The target is an SCO family protein from Burkholderiales.

Target sequence: MALALAAAGAWPLRPAQAQAAAGQAIHFTLNGPAGPVTERSHPGKHLLLAIGYTTCPDICPTTLYEWAQTLQTMRRPEAIAPLFVSIDPGDTPQALQTYTRFFDERIVGLTGEPERIQALARQLGATFGYRLNGQKVAQPQPGSGYGVYHSALIYLIGPDRKLIDVFDYQIGAEGLTAALDKVLGDAPVSVQP

Starting minibinder sequence: GEKVLLTSPTLRELFREVTREFWRRIRKFPEISSRGRMLLQLDMLRGFLEANQEYARRRGKSKLSDEDQRRVKREFMRRLRRAFQ

In silico complex, binder last:
């Protein structure tokens, strides 16, 4: 039996990336400020999701500020559930609420057990971790000065909880508004008065 | 509550610059908790956005030019650096 190495393009994606690429529904159970939040907590809406933390030095405050602009200017903001998922063990649901409400009260901050957040990240193909003195660490000690790294992507998840699109954080408020207006304007009108 | 919108690529970049400077400075104070750092960042961001609004109001403008925004940022950066003395 000959050992065959398939071409890179013929190999399946990693399990989490393959799940998202195959269009499988995304499932999660996390903690919001008013209690548990799942993929079913916002029925009929698209989920706009990003991974970050309240002490993120660059990307997170800019992203959330641009989400606020997007929500204020897009045609159907009520059709979006904007979710900010924290990977920092020190972020409580209440601290996240303070953080996200600074930008826009519609943004919901979510925390959870590390394994639940990791399971969501795998479904999205997202990565995150911690570094101390240039070295990766699995369990950073509070106050040790560790840095956090994570995927800087913005995920758009449909009402059937399948991943529709992924945006780079640099899309900006105008680009994101245009993308969301297009997606929501393409949805069929199925309800009669 | 009124919130300041990011209305231009210039303001977006300046927002990132002040955020980066804040975090560069706060790292020198390891005794401040993560929650404290978050609250201080929000205070800083509020101050920056208010500085832009105040400048616009003094000049009778609803929107600042790129040059005005850069002037506000430079003044704000000096105040930010001094606050960490």

Nothing here was measured; all structures and effects on binding are computed predictions.

The first candidate is L49M, in the binder's second helix, where Leu49 rests against the target's Tyr65. Predicted affinity is essentially unchanged, so the starting design remains the parent sequence. Methionine keeps the Tyr65 contact, and binder Leu42 picks up target Phe103. Either hydrophobic side chain seems able to cover this aromatic ring.

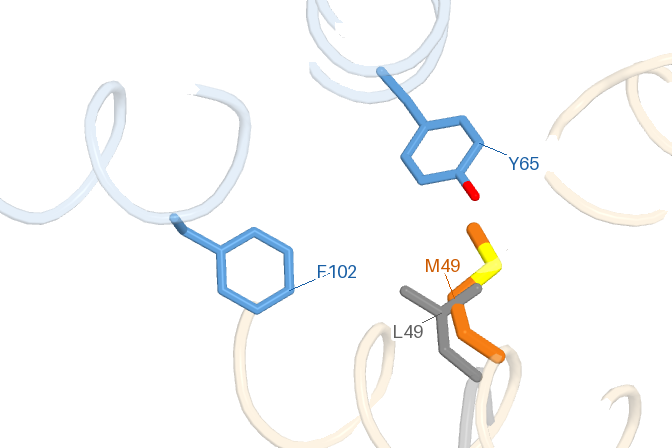
L49M beside target Tyr65 and Phe102, with the old side chain in gray, the new one in orange and target residues in blue. In every panel, a dashed line is a polar contact in that particular model; the text goes by what most predictions agree on, which may be fewer bonds.

M38L changes a second-helix methionine that nestles among the target's Thr54, Ala95, Thr98 and Tyr99. This mutation is expected to reduce affinity and is dropped. No reliable bound structure emerges, so the reason is an inference: leucine is hydrophobic too, but its shorter, branched side chain may not fit where flexible methionine does.

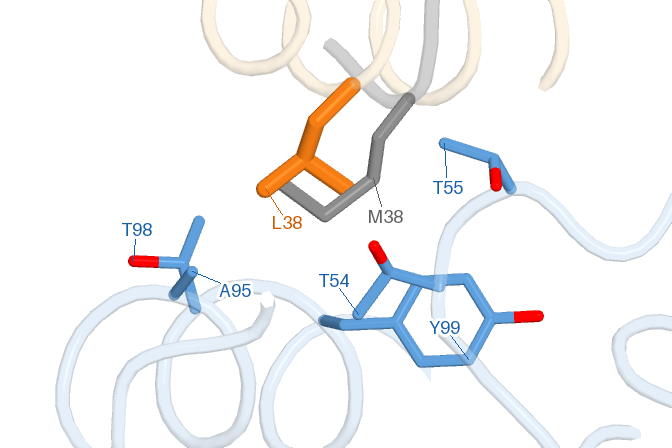
M38L with target Thr54, Ala95, Thr98 and Tyr99.

K3L lies in the binder's N-terminal loop, where Lys3 only grazes target Gln72, Phe103, Asp104 and Glu105. No real change in affinity is predicted, and the parent sequence stays. Leu3 brushes target Tyr65 and Gln69 instead. Nearby, binder Thr7 gains contact with Gln69 while Leu5 loses it, and binder Leu6 gives up its Tyr65 packing and its backbone hydrogen bond to Gln69. The loop appears to rearrange without net benefit.

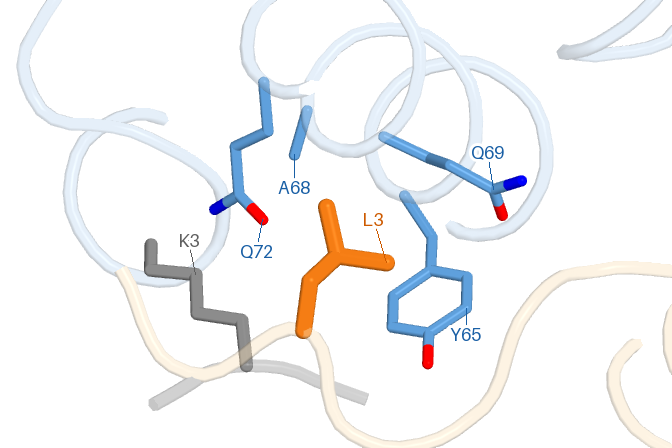
K3L near target Tyr65, Gln69 and Gln72, with the old binder laid onto the new pose.

The next candidate pairs S34K with D43A, both in the second helix. Ser34 hardly reaches target Thr55, and Asp43 has no consistent partner on the target. Together they are expected to enhance affinity greatly, and this candidate becomes the parent sequence. Lys34 forms salt bridges with target Asp88 and Asp91, hydrogen bonds to Thr55, and lies against Gly90 and Asp91. Ala43 stays out of the interface. Binder Leu42 gains target Phe103, and binder Thr7 replaces Leu5 against target Gln69. A long, positive side chain reaching an acidic loop is the likeliest explanation, although neither mutation is tested alone.

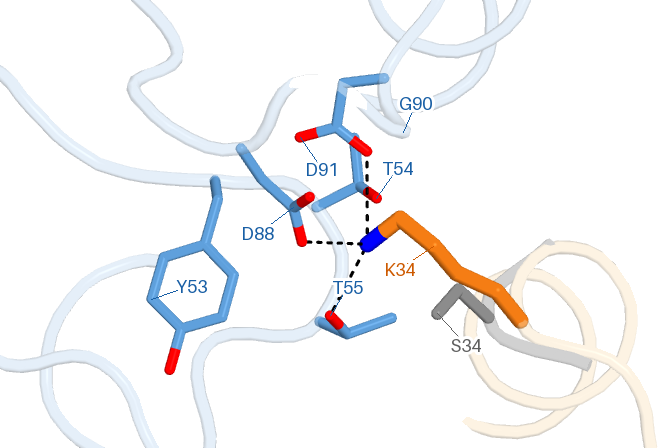
S34K with target Thr55, Asp88, Gly90 and Asp91.

M38D puts aspartate in place of the methionine lying against target Thr54, Ala95, Thr98 and Tyr99. A large reduction in affinity is expected, so Met38 stays. The candidate cannot be placed on the target with confidence. Aspartate probably leaves the site underfilled while forcing a charge to shed water, close to the target's own Asp91.

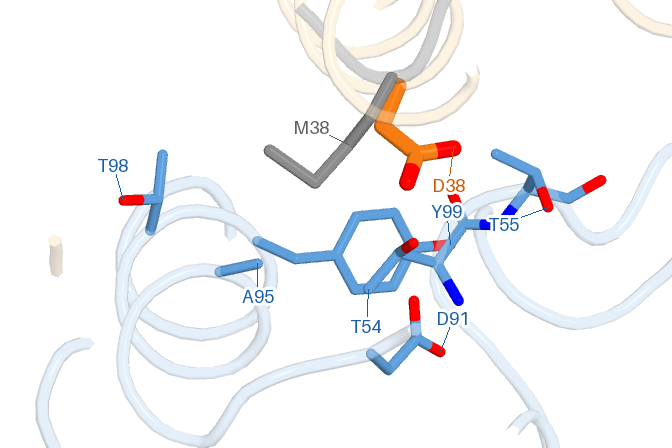
M38D laid onto the earlier design's pose, with target Thr54, Asp91, Ala95, Thr98 and Tyr99.

R20V and M38N come together. Arg20, in the first helix, lies against target Asp58 and forms a salt bridge with it, while Met38 occupies the site around target Tyr99. The pair is expected to reduce affinity sharply and is discarded. There is no trustworthy complex to inspect, and the blame cannot be divided. Valine cannot make the salt bridge, and short, polar asparagine presumably cannot reproduce methionine's packing.

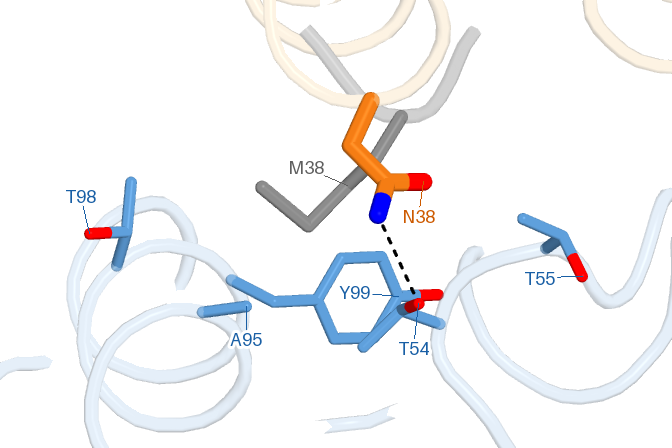
M38N with target Thr54, Ala95, Thr98 and Tyr99.

R27H alters a first-helix arginine that makes no lasting contact with the target. Predicted affinity holds level, and Arg27 is retained. Histidine finds no partner either, which suggests this position contributes little. Binder Thr7 and Leu42 lose their respective contacts with target Gln69 and Phe103 at no apparent cost.

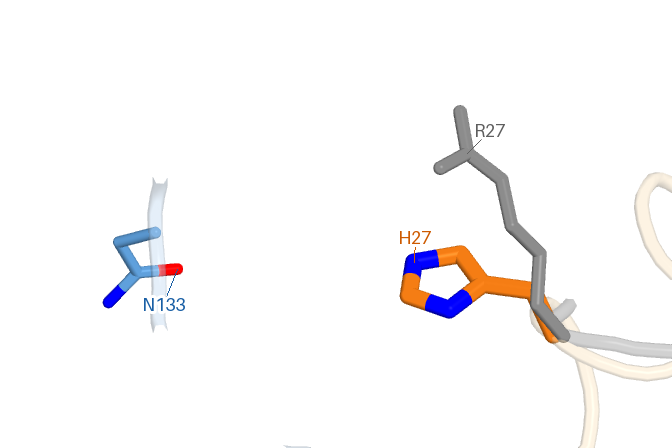
R27H with target Asn133.

F15Y adds a hydroxyl to the first-helix ring that sits on target Pro61, Thr62 and Tyr65. It is expected to reduce affinity, so the parent sequence keeps Phe15. Tyr15 still meets Pro61 and Tyr65 but loses Thr62, and binder Thr19 comes away from target Pro57. The patch may lack room for a polar group at the ring's tip, nudging the side chain out of place.

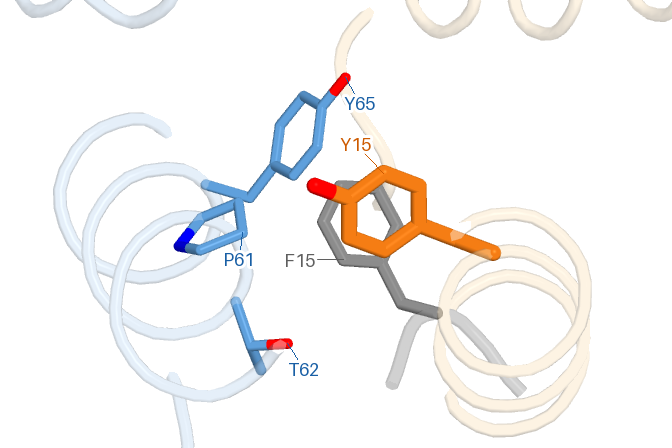
F15Y with target Pro61, Thr62 and Tyr65.

In L42E, the residue replaced is a second-helix leucine in contact with target Tyr99, Phe102 and Phe103. The prediction is a steep reduction in affinity, and the mutation is left behind. No dependable binding arrangement is found. A carboxylate is probably a poor match for these aromatic rings, which offer little to compensate for burying a charge.

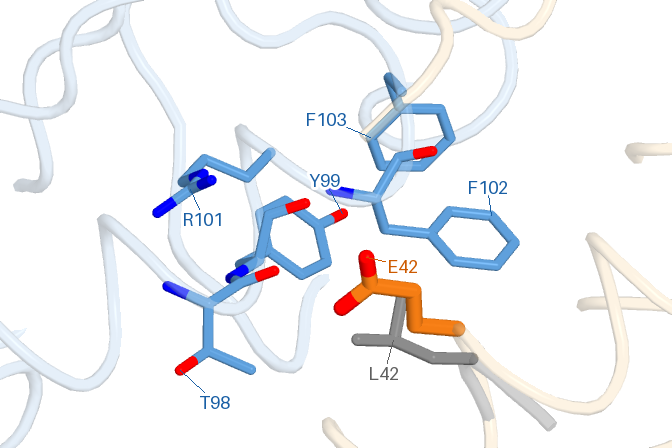
L42E laid onto the earlier design's pose, with target Tyr99, Phe102 and Phe103.

L11F sits early in the first helix, where Leu11 only skims target Tyr65. This candidate is expected to enhance affinity substantially and takes over as the parent sequence. Phe11 settles against Tyr65, and new hydrogen bonds link binder Thr7 to target Glu174 and binder Arg12 to the backbone of target Gln170. The larger, flat ring likely closes a gap that leucine leaves, and it may steady the neighboring polar contacts as well.

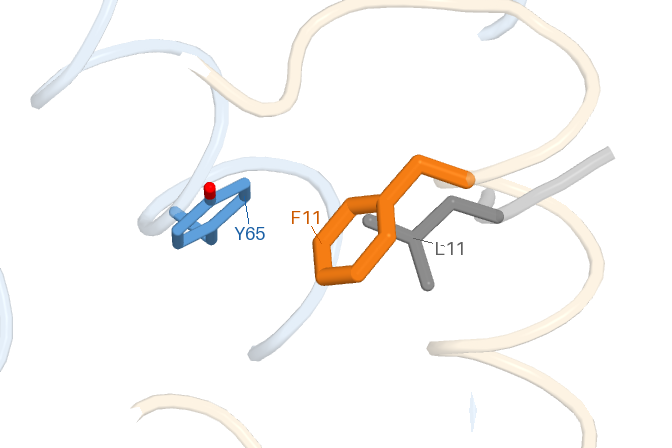
L11F with target Tyr65.

R16L replaces a first-helix arginine that forms a salt bridge with target Asp58, leans on Thr62 and Tyr169, and hydrogen bonds to Tyr169. Affinity is expected to stay about the same, so the parent sequence is unchanged. Leu16 makes nonpolar contact with Asp58 and Thr62, while binder Arg20 loses its packing against Asp58. Arginine's polar bonds may bring little net gain once the cost of displacing water is paid.

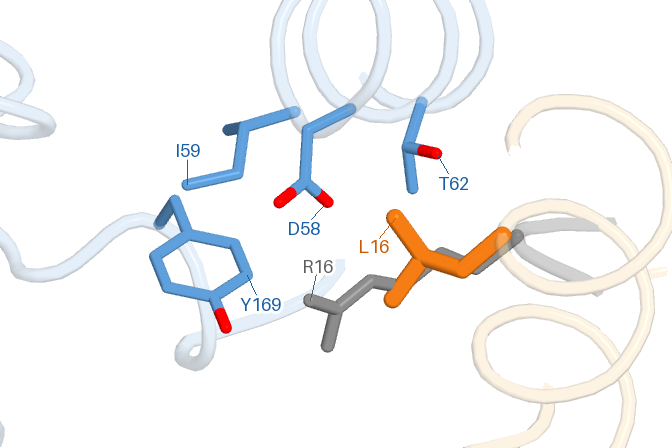
R16L with target Asp58, Thr62 and Tyr169.

Back in the N-terminal loop, T7I changes a threonine that touches target Gln69, Ala173 and Glu174 and hydrogen bonds to the last of these. The predicted effect on affinity is neutral, and Thr7 stays. Isoleucine touches the same residues without the hydrogen bond. Both side chains are beta-branched, so shape may matter more here than the hydroxyl.

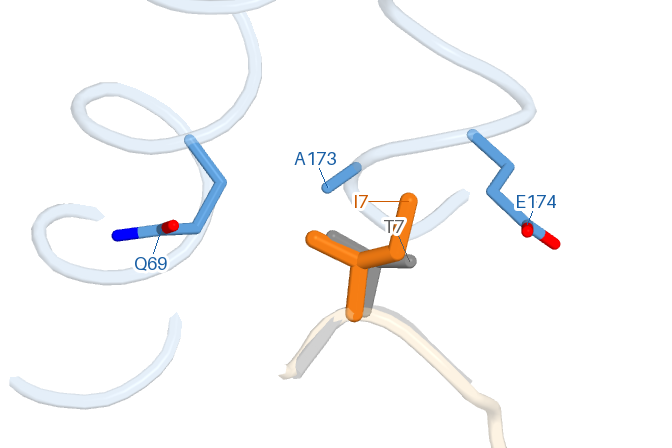
T7I with target Gln69, Ala173 and Glu174.

T19I makes the same substitution in the first helix, where Thr19 has only glancing contact with target Pro57, Asp58 and Pro61. It is expected neither to enhance nor to reduce affinity appreciably, and is not carried forward. Ile19 fits against Pro57 and Pro61, but binder Phe15 loses Pro61, so one hydrophobic contact seems to be traded for another.

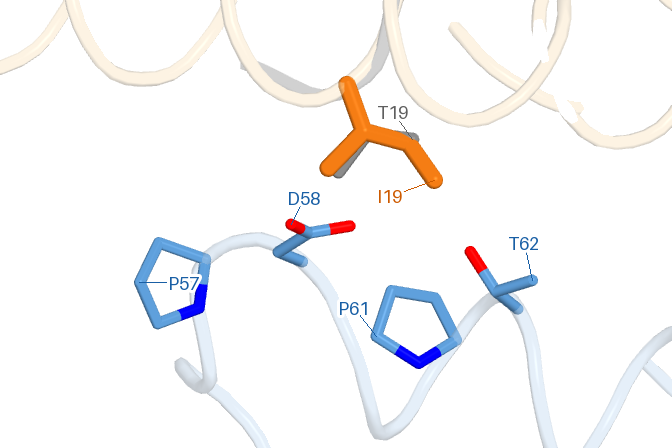
T19I with target Pro57, Asp58 and Pro61.

R35D reverses the charge of a second-helix residue with no persistent target contact. The mutation is expected to enhance affinity and joins the parent sequence. Asp35 merely brushes target Ala95, and binder Lys34 loses a hydrogen bond to target Thr54, so the contacts do not explain the gain. A change in local electrostatics or helix stability is possible.

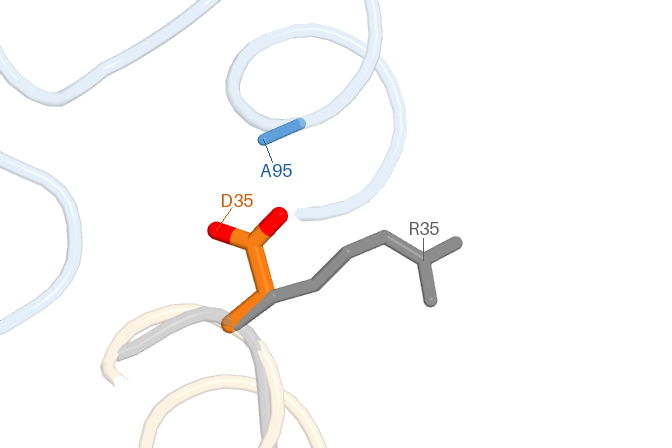
R35D with target Ala95.

R16M revisits the binder arginine that engages target Asp58, Thr62 and Tyr169. Modelled affinity is comparable to that of the parent sequence, which keeps Arg16. Methionine lies along the same residues without the salt bridge or hydrogen bond. Taken with R16L, this suggests that nonpolar packing can stand in for arginine's polar bonds here.

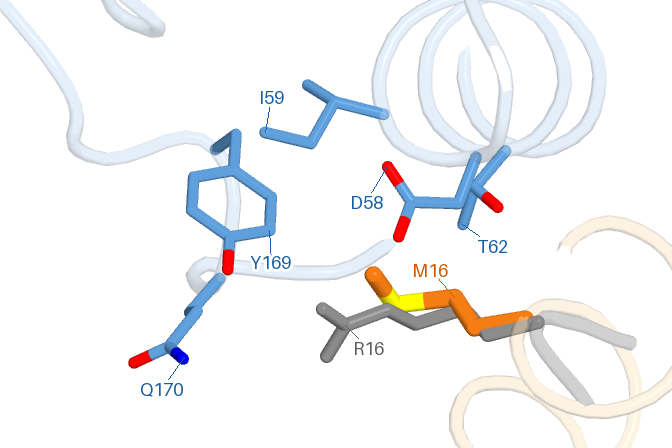
R16M with target Asp58, Thr62 and Tyr169.

Another candidate combines S8A and L42V. Ser8, in the binder's loop, is at the edge of target Glu174, while Leu42 now spans target Thr98, Tyr99, Phe102 and Phe103. Reduced affinity is expected, and neither mutation is kept. Ala8 remains just as peripheral, but Val42 reaches only Phe102. Binder Leu6 also loses its backbone hydrogen bond to target Tyr65, and binder Thr7 loses target Gln69 and Ala173. Valine is plausibly too short for the aromatic patch, though S8A may contribute by disturbing the loop.

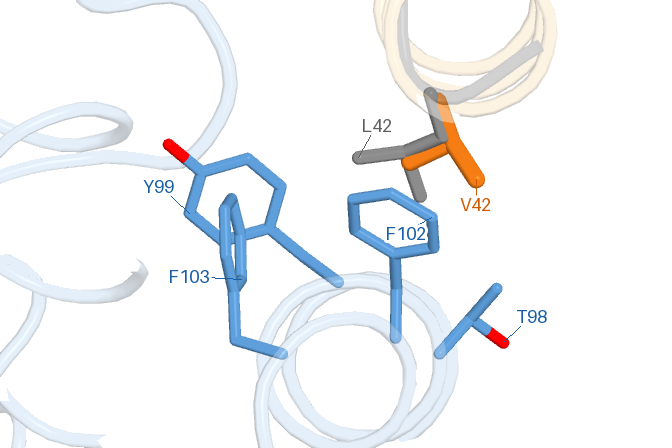
L42V with target Thr98, Tyr99, Phe102 and Phe103.

L45I is paired with F76H. Leu45, in the second helix, rests on target Phe102 and Phe103, whereas Phe76, in the third, makes no regular contact with the target. Little change in affinity is expected, so the parent sequence stands. Ile45 keeps both phenylalanines, and His76 remains outside the interface. Binder Thr19 gains contacts with target Asp58 and Pro61 and a hydrogen bond to the Pro57 backbone, while binder Leu42 loses target Thr98. Isoleucine appears to supply an equivalent hydrophobic surface.

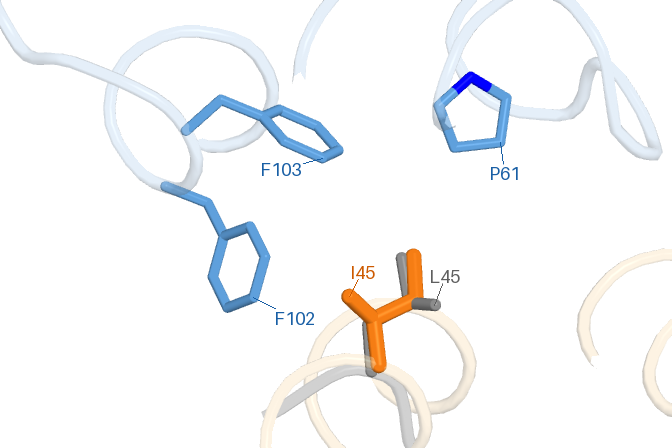
L45I with target Pro61, Phe102 and Phe103.

The best design overall is the R35D candidate, which also carries L11F, S34K and D43A. Its predicted affinity is far higher than that of the starting design, and its interface is modelled with confidence.

Final sequence: GEKVLLTSPTFRELFREVTREFWRRIRKFPEISKDGRMLLQLAMLRGFLEANQEYARRRGKSKLSDEDQRRVKREFMRRLRRAFQ

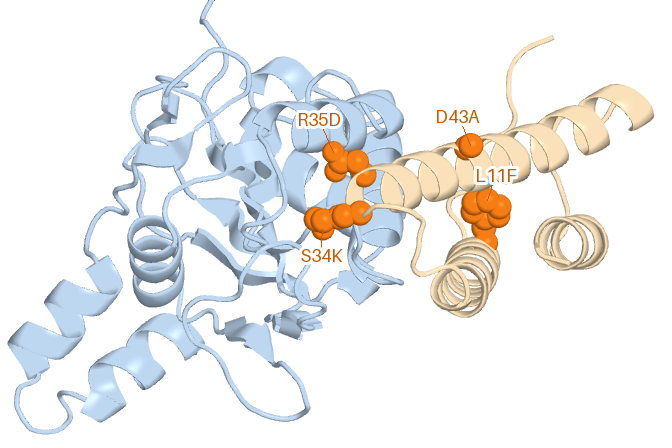
The whole final complex, with the target in pale blue, the binder in pale orange and side chains that differ from the start as orange spheres.

For this target, the predictions favor closely fitted hydrophobic side chains bordered by positive charges. On the binder's first helix, that means phenylalanine at position 11 against target Tyr65, and at 15 against target Pro61, Thr62 and Tyr65. On the second, it means methionine at 38 among target Thr54, Ala95, Thr98 and Tyr99, and leucine at 42 across target Tyr99, Phe102 and Phe103. They also favor lysine at 34 facing target Asp88 and Asp91, though it is only assessed alongside Ala43, and aspartate at 35, for unclear reasons.

Binder Arg12 and Arg20 pair with target Glu66 and Asp58 respectively, and binder Trp23 covers target Thr55 and Pro57, but no candidate isolates their contributions. Binder positions 7, 16, 19, 45 and 49 are more forgiving, accepting the hydrophobic replacements tried without a predicted gain. The changes to avoid, by these predictions, are a negative charge at 38 or 42 above all, then leucine at 38, tyrosine at 15, and probably shorter residues such as asparagine at 38 or valine at 42.